# Shaping a minibinder against an Hpt domain protein

The target is an Hpt domain-containing protein from Undibacterium, possibly a single domain of it, and the binder is a 92-residue helical minibinder.

Target sequence: MPAFNYAAALQAADPEIIDIMAAPFLAALPQYLQDIETAASEQRHSDLRRHAHTLKGLAGNFGAEPIVSLSHTIEELGKQEQSAEAQPLLTTLKNELREFITVLSASA

Starting binder: SIYRKLEKIKEHANNDNMQAFLLALKFLIKKMPNLSEEEKDILISALKSIKNKFEDAELDDDLDEEEKEEKLKEAQEELVKLLEYVIKKAAQ

This is the structural model for those sequences.
């Protein structure tokens, strides 16, 4: 299966939104990821739901659909108080974020 | 410039992009050279309150659609008022 094309997604996104958001998102992302990881490992369901909801909303502005989809799944796991089941998804989320950051940083 | 980015946020502020604009505004406030650290702290605290109101409304499972839209609109209006103040400060 071909990997998701983050560069194409960014080219289709609103360039004014990208101009406004790229630096703030890149600066904040390590903390959002840490917050999600901590909430999942400590089974803090409401925190996990809220942090994943935030990441989902931010990623949507860039058209980063794999991150949106993963964040949505993690949000639902937090809502259903199944936060431990988010742990297997975190490796995939980190890999997708790493790929997206590389592309976003190059376009900025 | 910070001023140009603040104006773009104002032009695009709506419920679809609130998380993005809350984050961008926080980032820009921290970079404003004409604000004291006390002023930055006050503005960031106000922004956190708006973020909480927005998220609480989005995540409250007990709200019907009309109640949710009303609360999201209130949070958006607070953001716009805060943004107008910050733009005025950036122009000074």
């Amino acid at each position: 299966m071909p990997a998701f094309n983050y560069a194409a997604a960014l080219q289709a996104a609103d360039p004014e939104i990208i101009d406004i958001m790229a630096a703030p998102f890149l600066a904040a992302l390590p903390q959002y990821l840490q917050d999600i990881e901590t909430a999942a490992s400590e089974q803090r369901h409401s925190d996990l739901r809220r942090h994943a909801h935030t990441l989902k909303g931010l990623a949507g502005n860039f058209g980063a659909e794999p991150i949106v989809s993963l964040s949505h799944t993690i949000e639902e796991l937090g809502k259903q108080e199944q936060s431990a089941e988010a742990q297997p998804l975190l490796t995939t989320l980190k890999n997708e974020l790493r790929e997206f950051i590389t592309v976003l940083s190059a376009s900025a | 410039s910070i001023y140009r980015k603040l104006e773009k946020i104002k032009e695009h502020a709506n419920n679809d992009n609130m998380q993005a604009f809350l984050l961008a505004l926080k980032f820009l406030i921290k970079k404003m050279p004409n604000l004291s650290e006390e002023e930055k702290d006050i503005l960031i605290s106000a922004l956190k309150s708006i973020k909480n109101k927005f998220e609480d409304a989005e995540l409250d499972d007990d709200l019907d659609e009309e109640e949710k839209e009303e609360k999201l609109k209130e949070a958006q209006e607070e953001l716009v008022k805060l943004l107008e103040y910050v733009i005025k400060k950036a122009a000074q």

The site is mostly helical. Binder helices 1 and 2 cover a nonpolar patch formed by target Ile17, Ile20, Met21, Pro24 and Leu58, bordered by the acidic target Glu16 and Asp19. Helix 3 and the following loop meet a basic patch around target Arg49, Arg50 and His53.

Every statement about binding rests on a prediction, with structures and outcomes alike computed rather than measured. Each round alters the working design, the best so far. Residues belong to the binder unless marked as the target's.

## The nonpolar patch and its charged neighbors

In round 1, consider Arg4Lys + Phe21Thr + Phe27Tyr. Arg4 forms a salt bridge with target Asp19, Phe21 touches target Ile17, and Phe27 covers target Ala23, Pro24 and Ala27. Predicted affinity is neither raised nor lowered, and the starting design stays. Lys4 and Thr21 make no steady contact, while Tyr27 keeps the old ring's partners, suggesting that either aromatic fits.

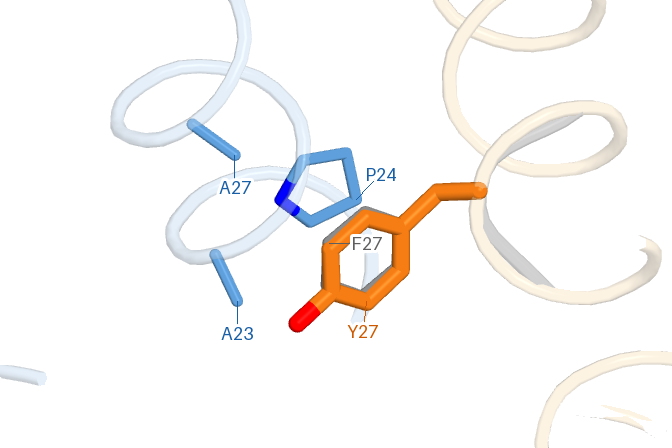
Phe27Tyr beside target Ala23, Pro24 and Ala27, with the old side chain gray, the new one orange and target residues blue. Dashes in these pictures mark polar contacts in a single prediction; the description keeps to bonds found in a majority of the models.

Round 2 tries His12Asn + Phe27Val + Lys81Glu. His12 rests on target Glu16 and Ile17, Phe27 lies over target Pro24 and the nearby alanines, and Lys81 has no steady partner. Modelled engagement is reduced, and the set is dropped. Asn12 loses contact and Val27 reaches only target Pro24, so the smaller side chains probably bury too little surface.

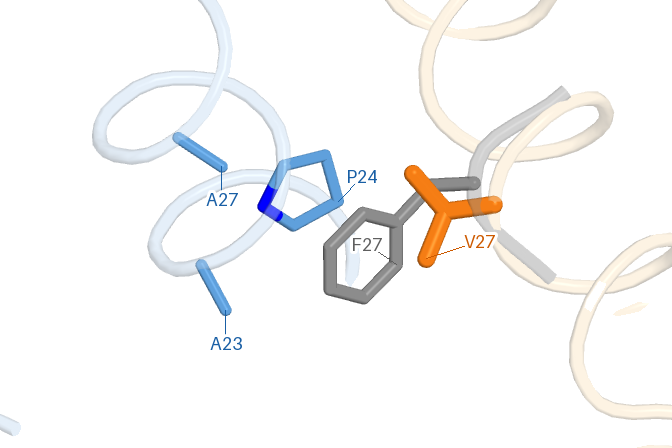
Phe27Val beside target Ala23, Pro24 and Ala27.

Round 3 makes Lys8His + Leu59Trp + Asp61Gln. Lys8 pairs with target Asp19 and touches target Ile20. Leu59 nestles against target Arg49, Arg50 and His53, with a backbone hydrogen bond to target Arg49, which also pairs with Asp61. Modelling suggests a large loss of affinity, and the working design stands. The salt bridges and hydrogen bond disappear, although Trp59 keeps leucine's neighbors. Lost charge pairing and added bulk may both contribute.

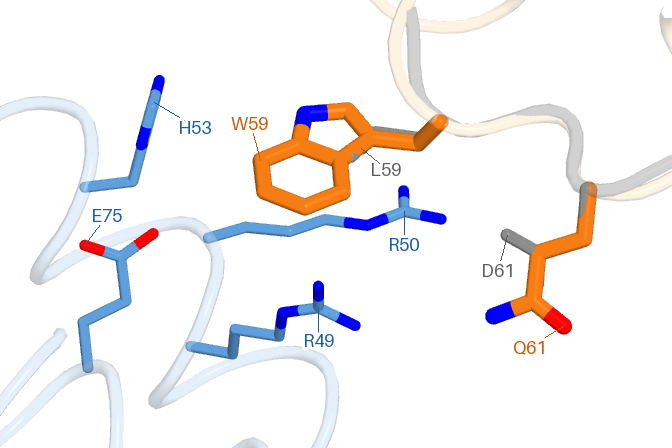
Leu59Trp + Asp61Gln near target Arg49, Arg50, His53 and Glu75, with the old binder laid onto the new pose.

Round 4 introduces Asn14Thr + Asn17Arg + Phe27Tyr. Asn14 has no steady partner, Asn17 grazes target Ile17 and Asn61, and Phe27 covers the surface around target Pro24. The variant is predicted to bind better and becomes the working design. Arg17 now lies against target Ile17, Tyr27 preserves the ring contacts, and Thr14 stays unengaged. Arginine's longer reach may help, though no substitution is isolated.

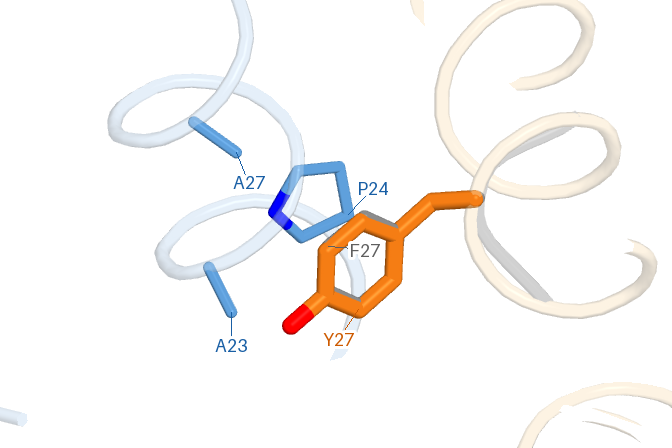
Phe27Tyr against target Ala23, Pro24 and Ala27.

## The center of the site and the basic patch

In round 5, consider Leu23Ser + Glu55Trp + Glu58Gln. Leu23 sits among target Met21, Pro24, Ala28 and Leu58. Glu55 pairs with target Arg50 and hydrogen-bonds to target Thr54, as Glu58 does to target His53. Predicted affinity is lowered, and the set is discarded. The hydrogen bonds survive, but the salt bridge goes and Ser23 only skims the surface. Small, polar serine plausibly leaves this nonpolar site underfilled.

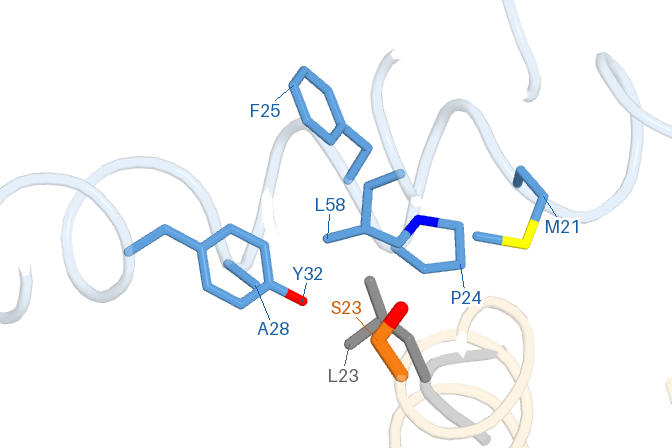
Leu23Ser among target Met21, Pro24, Phe25, Ala28, Tyr32 and Leu58.

Round 6 tries Ala13Ile + Asn52Asp + Glu55Ile. Ala13 has no steady partner, Asn52 brushes target Arg50, and Glu55 engages target Arg50 and Thr54. Computed engagement improves, and all three are carried forward. Asp52 now forms a salt bridge with target Arg50, Ile55 lies against that arginine, and Ile13 remains unengaged. This division of labor may suit arginine, which has a charged tip and a hydrocarbon stem.

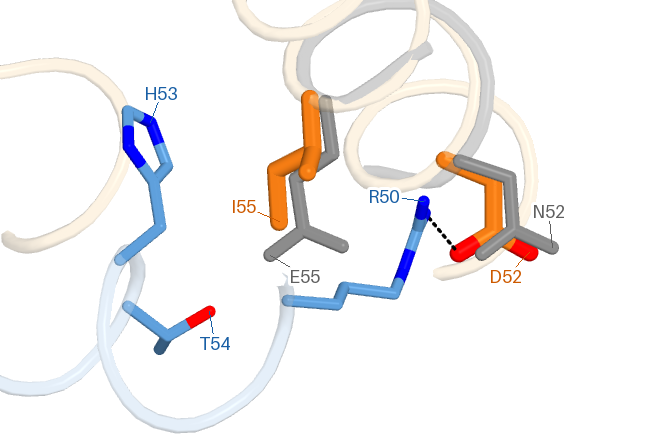
Glu55Ile + Asn52Asp near target Arg50, His53 and Thr54.

Round 7 makes Lys5Trp + Arg17Lys + Ile55Tyr. Lys5 grazes target Asp19 and Ile20, Arg17 pairs with target Asp14 and touches target Ile17, and Ile55 rests on target Arg50. In the model the binder loses affinity, so nothing is kept. Trp5 remains peripheral, Lys17 turns to hydrogen-bond with target Asn61, and Tyr55 shifts to target His53 and Thr54. Gln19 loses its hold on that threonine, perhaps crowded out by the ring.

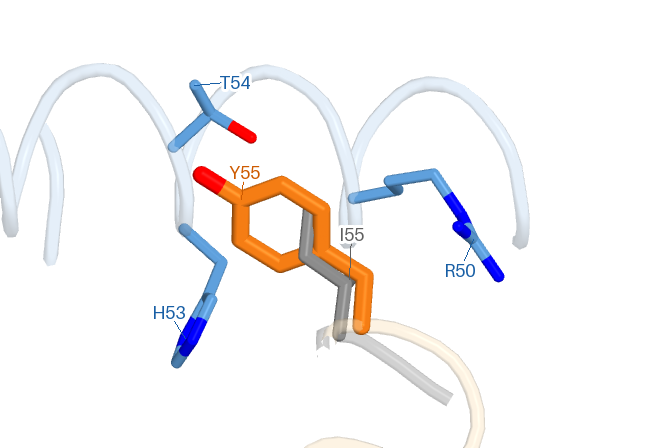
Ile55Tyr near target Arg50, His53 and Thr54.

## The charged edges

Round 8 introduces Lys8Arg + Asp16Glu + Asp61Glu. Lys8 contacts target Glu16, Asp19 and Ile20, Asp16 brushes target Asn61, and Asp61 pairs with target Arg49 and Lys79. The variant is predicted to bind much like the working design, which stays. Arg8 adds a salt bridge to target Glu16, and both glutamates keep the old contacts. With charge conserved, these positions seem tolerant of extra length.

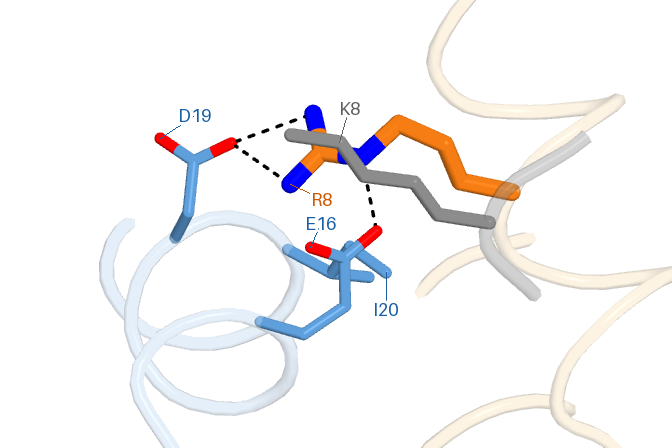
Lys8Arg beside target Glu16, Asp19 and Ile20.

In round 9, consider Lys8Ser + Leu59His + Asp61Glu. Lys8 and Asp61 hold the same salt bridges, and Leu59 lies against target Arg49, Arg50 and His53. Predicted affinity is sharply lowered, and the set is dropped. Ser8 keeps only target Ile20, and Glu61 only target Lys79. His59 lacks the backbone hydrogen bond, and target Arg50 parts from position 59, Asp52 and Asp56. Since Glu61 is tolerated in round 8, the other substitutions are likelier causes.

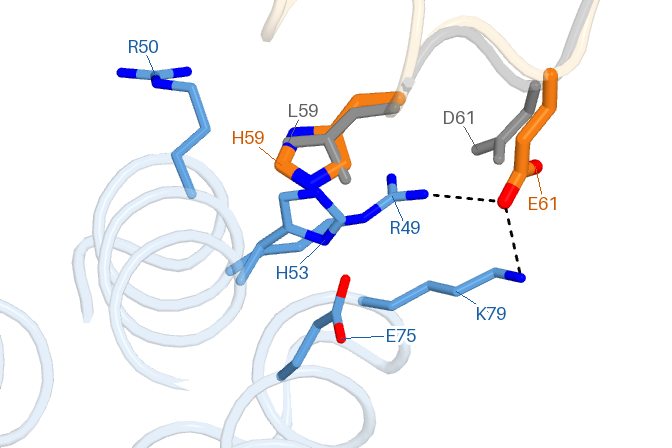
Leu59His + Asp61Glu near target Arg49, Arg50, His53, Glu75 and Lys79.

## The face of helix 2 and its surroundings

Round 10 tries Glu11Thr + Ala20Gly + Ser45Ala. Of the old residues, only Ala20 has a steady contact, with target Met21. Modelled engagement improves, making this the working design. Gly20 scarcely meets the target, and Thr11 and Ala45 are unengaged. However, Arg17 and Phe21 now reach target Met21, and Asp16 gains a backbone hydrogen bond to target Asn61. Removing a methyl group may let the helix settle closer.

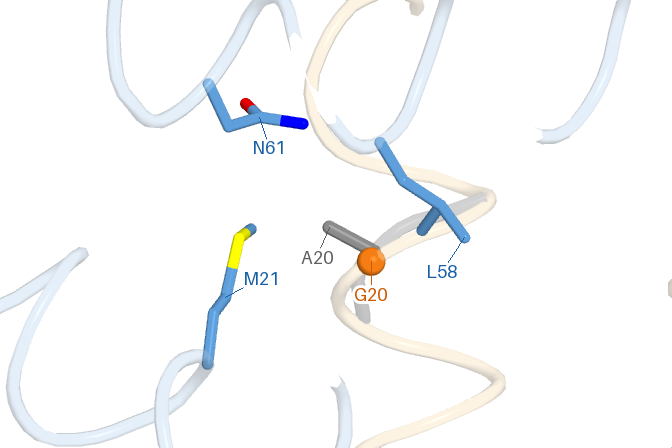
Ala20Gly facing target Met21, Leu58 and Asn61.

Round 11 makes Phe21Glu + Leu23Val + Leu59Val. Phe21 covers target Ile17, Ile20 and Met21, Leu23 meets target Pro24, Ala28 and Leu58, and Leu59 occupies the basic patch. Modelling suggests that the binder loses much affinity, and the set is discarded. Glu21 nearly disengages, Val23 trades target Ala28 for target Tyr32, and Val59 keeps the backbone bond but rests only on target His53. A charge facing nonpolar surface and shorter side chains could each be costly.

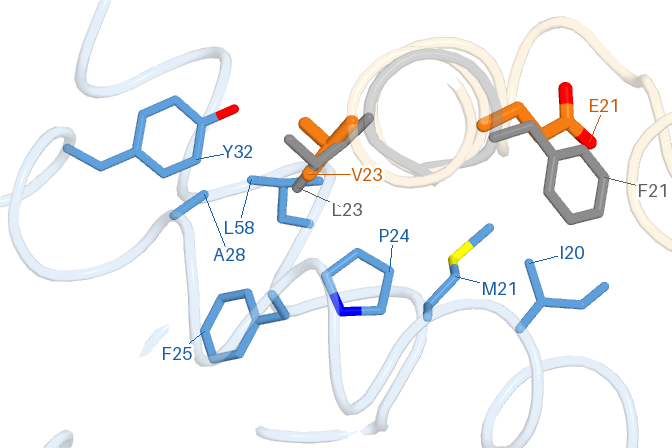
Leu23Val + Phe21Glu among target Ile20, Met21, Pro24, Ala28, Tyr32 and Leu58.

Round 12 introduces Asp16Arg + Phe21Leu + Leu82Val. Asp16 has its backbone bond to target Asn61, Phe21 spans target Ile17, Ile20 and Met21, and Leu82 has no steady partner. Predicted binding is about the same, and the working design stays. The bond is lost and Leu21 keeps only target Met21, but His12 gains target Glu16 and Ile17, possibly compensating.

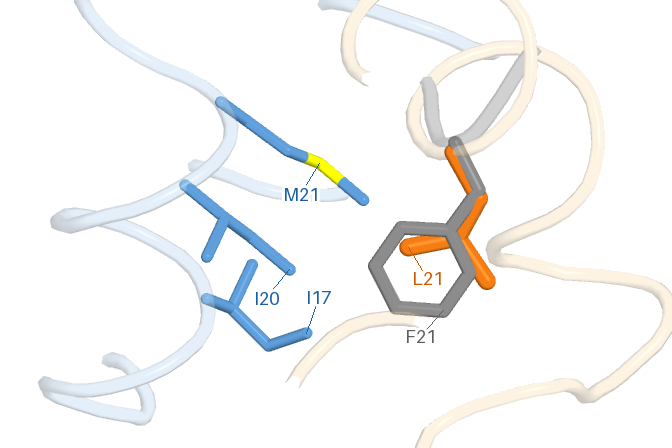
Phe21Leu beside target Ile17, Ile20 and Met21.

In round 13, consider Leu23Phe + Asp56Ala + Leu59Ala. Leu23 touches target Pro24, Ala28 and Leu58, Asp56 pairs with target Arg50, and Leu59 sits in the basic patch. Computed affinity is greatly lowered, so nothing is kept. Neither alanine holds a contact, and Phe23 shifts to target Tyr32 and Leu58. Stripping the contacts from the basic patch probably matters, and the ring may also fit poorly.

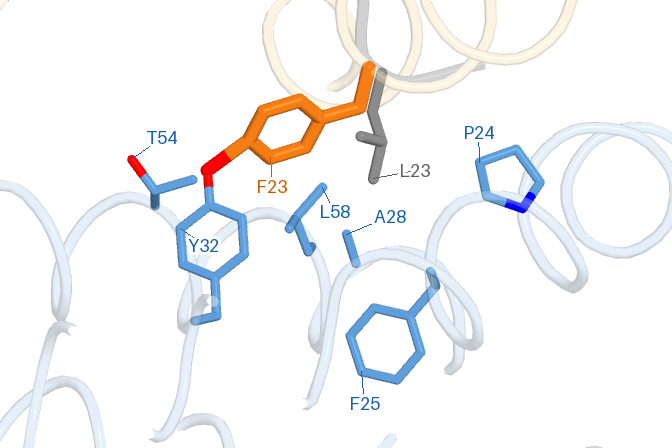
Leu23Phe among target Pro24, Phe25, Ala28, Tyr32, Thr54 and Leu58.

Round 14 tries Arg17Asn + Gln19Ile + Phe21Leu. Arg17 and Phe21 share target Ile17 and Met21, while Gln19 hydrogen-bonds to target Thr54. Predicted engagement is comparable, and the working design stands. Asn17 and Leu21 both keep target Met21, Asn17 bonds to target Asn61, and Ile19 lies against target Thr54 and Leu58. The polar and nonpolar exchanges appear to balance.

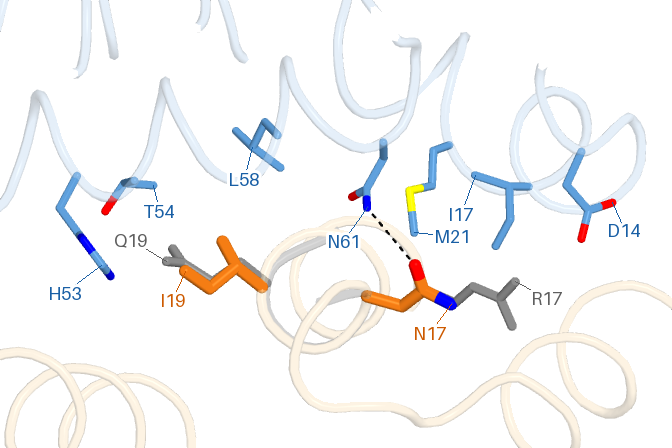
Arg17Asn + Gln19Ile near target Asp14, Ile17, Met21, Thr54, Leu58 and Asn61.

Round 15 makes Ile9Lys + Gly20Val + Lys51Glu. Ile9 rests on target Ile20, Gly20 skims target Met21 and Leu58, and Lys51 is unengaged. The modelled binder loses affinity, and the set is dropped. Lys9 leaves target Ile20 to pair with target Glu16, and Glu51 grazes target Thr54. Val20 meets target Ile17, Met21 and Asn61, while Arg17 loses that methionine. Valine may act as a wedge, making its contacts at its neighbors' expense.

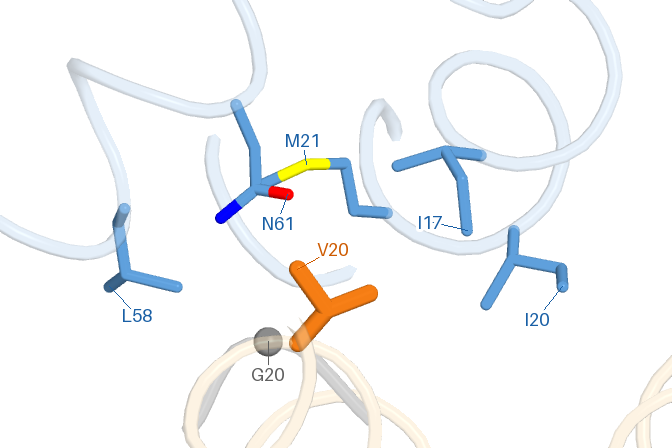
Gly20Val facing target Ile17, Ile20, Met21, Leu58 and Asn61.

Round 16 introduces Arg4Tyr + Phe21Leu + Asp52Asn. Arg4 now has no steady partner, Phe21 covers target Ile17, Ile20 and Met21, and Asp52 pairs with target Arg50. According to the prediction, the variant binds about as well as the working design, which stays. Tyr4 is unengaged, Leu21 again keeps only target Met21, and Asn52 hydrogen-bonds to target Arg50, which may stand in for the salt bridge.

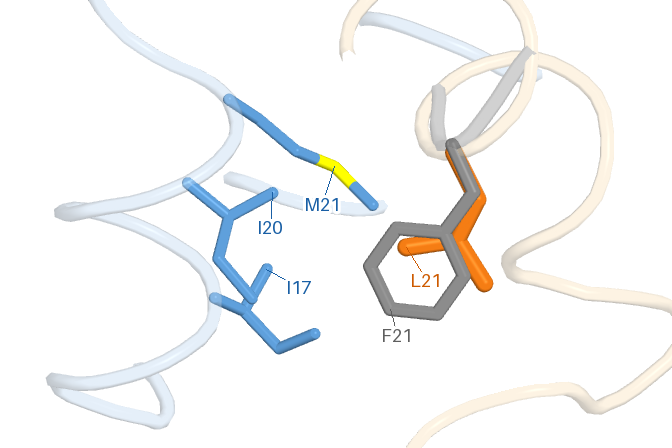
Phe21Leu against target Ile17, Ile20 and Met21.

## The whole interface

The best design comes from round 10 and is predicted to bind far better than the start, with a confidently modelled interface. It carries Glu11Thr + Ala13Ile + Asn14Thr + Asn17Arg + Ala20Gly + Phe27Tyr + Ser45Ala + Asn52Asp + Glu55Ile.

Final binder: SIYRKLEKIKTHITNDRMQGFLLALKYLIKKMPNLSEEEKDILIAALKSIKDKFIDAELDDDLDEEEKEEKLKEAQEELVKLLEYVIKKAAQ

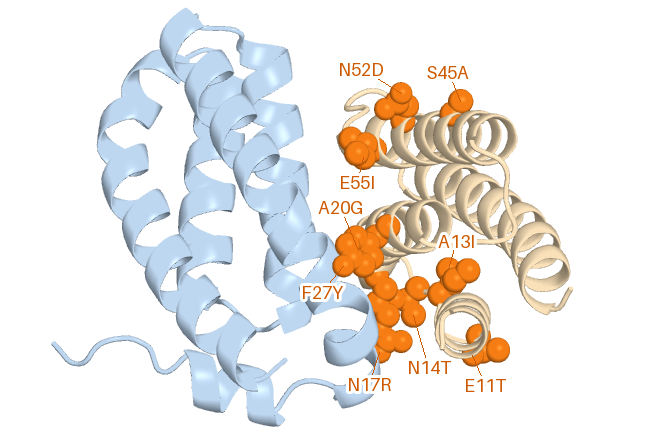
The final complex, with the target pale blue, the binder pale orange and side chains that differ from the start as orange spheres.

On the target's nonpolar patch, the predictions favor leucine at binder position 23, an aromatic ring at 27, nonpolar side chains at 9 and 21, and glycine at 20. Arg17 and Gln19 fit alongside them but appear replaceable, and a positive residue at 8 suits the acidic edge.

On the basic patch, they favor Leu59 most consistently: every variant replacing it, whether with tryptophan, histidine, valine or alanine, is predicted to bind far worse. Around it they favor isoleucine at 55, acids at 56 and 61, and aspartate or asparagine at 52.

Because substitutions always come in groups, these preferences are inferences. With that caution, the predictions argue against resizing Leu23 or Leu59, shrinking the ring at 27, putting valine at 20 or a large aromatic at 55, charging positions 9 or 21, and neutralizing positions 8, 56 or 61.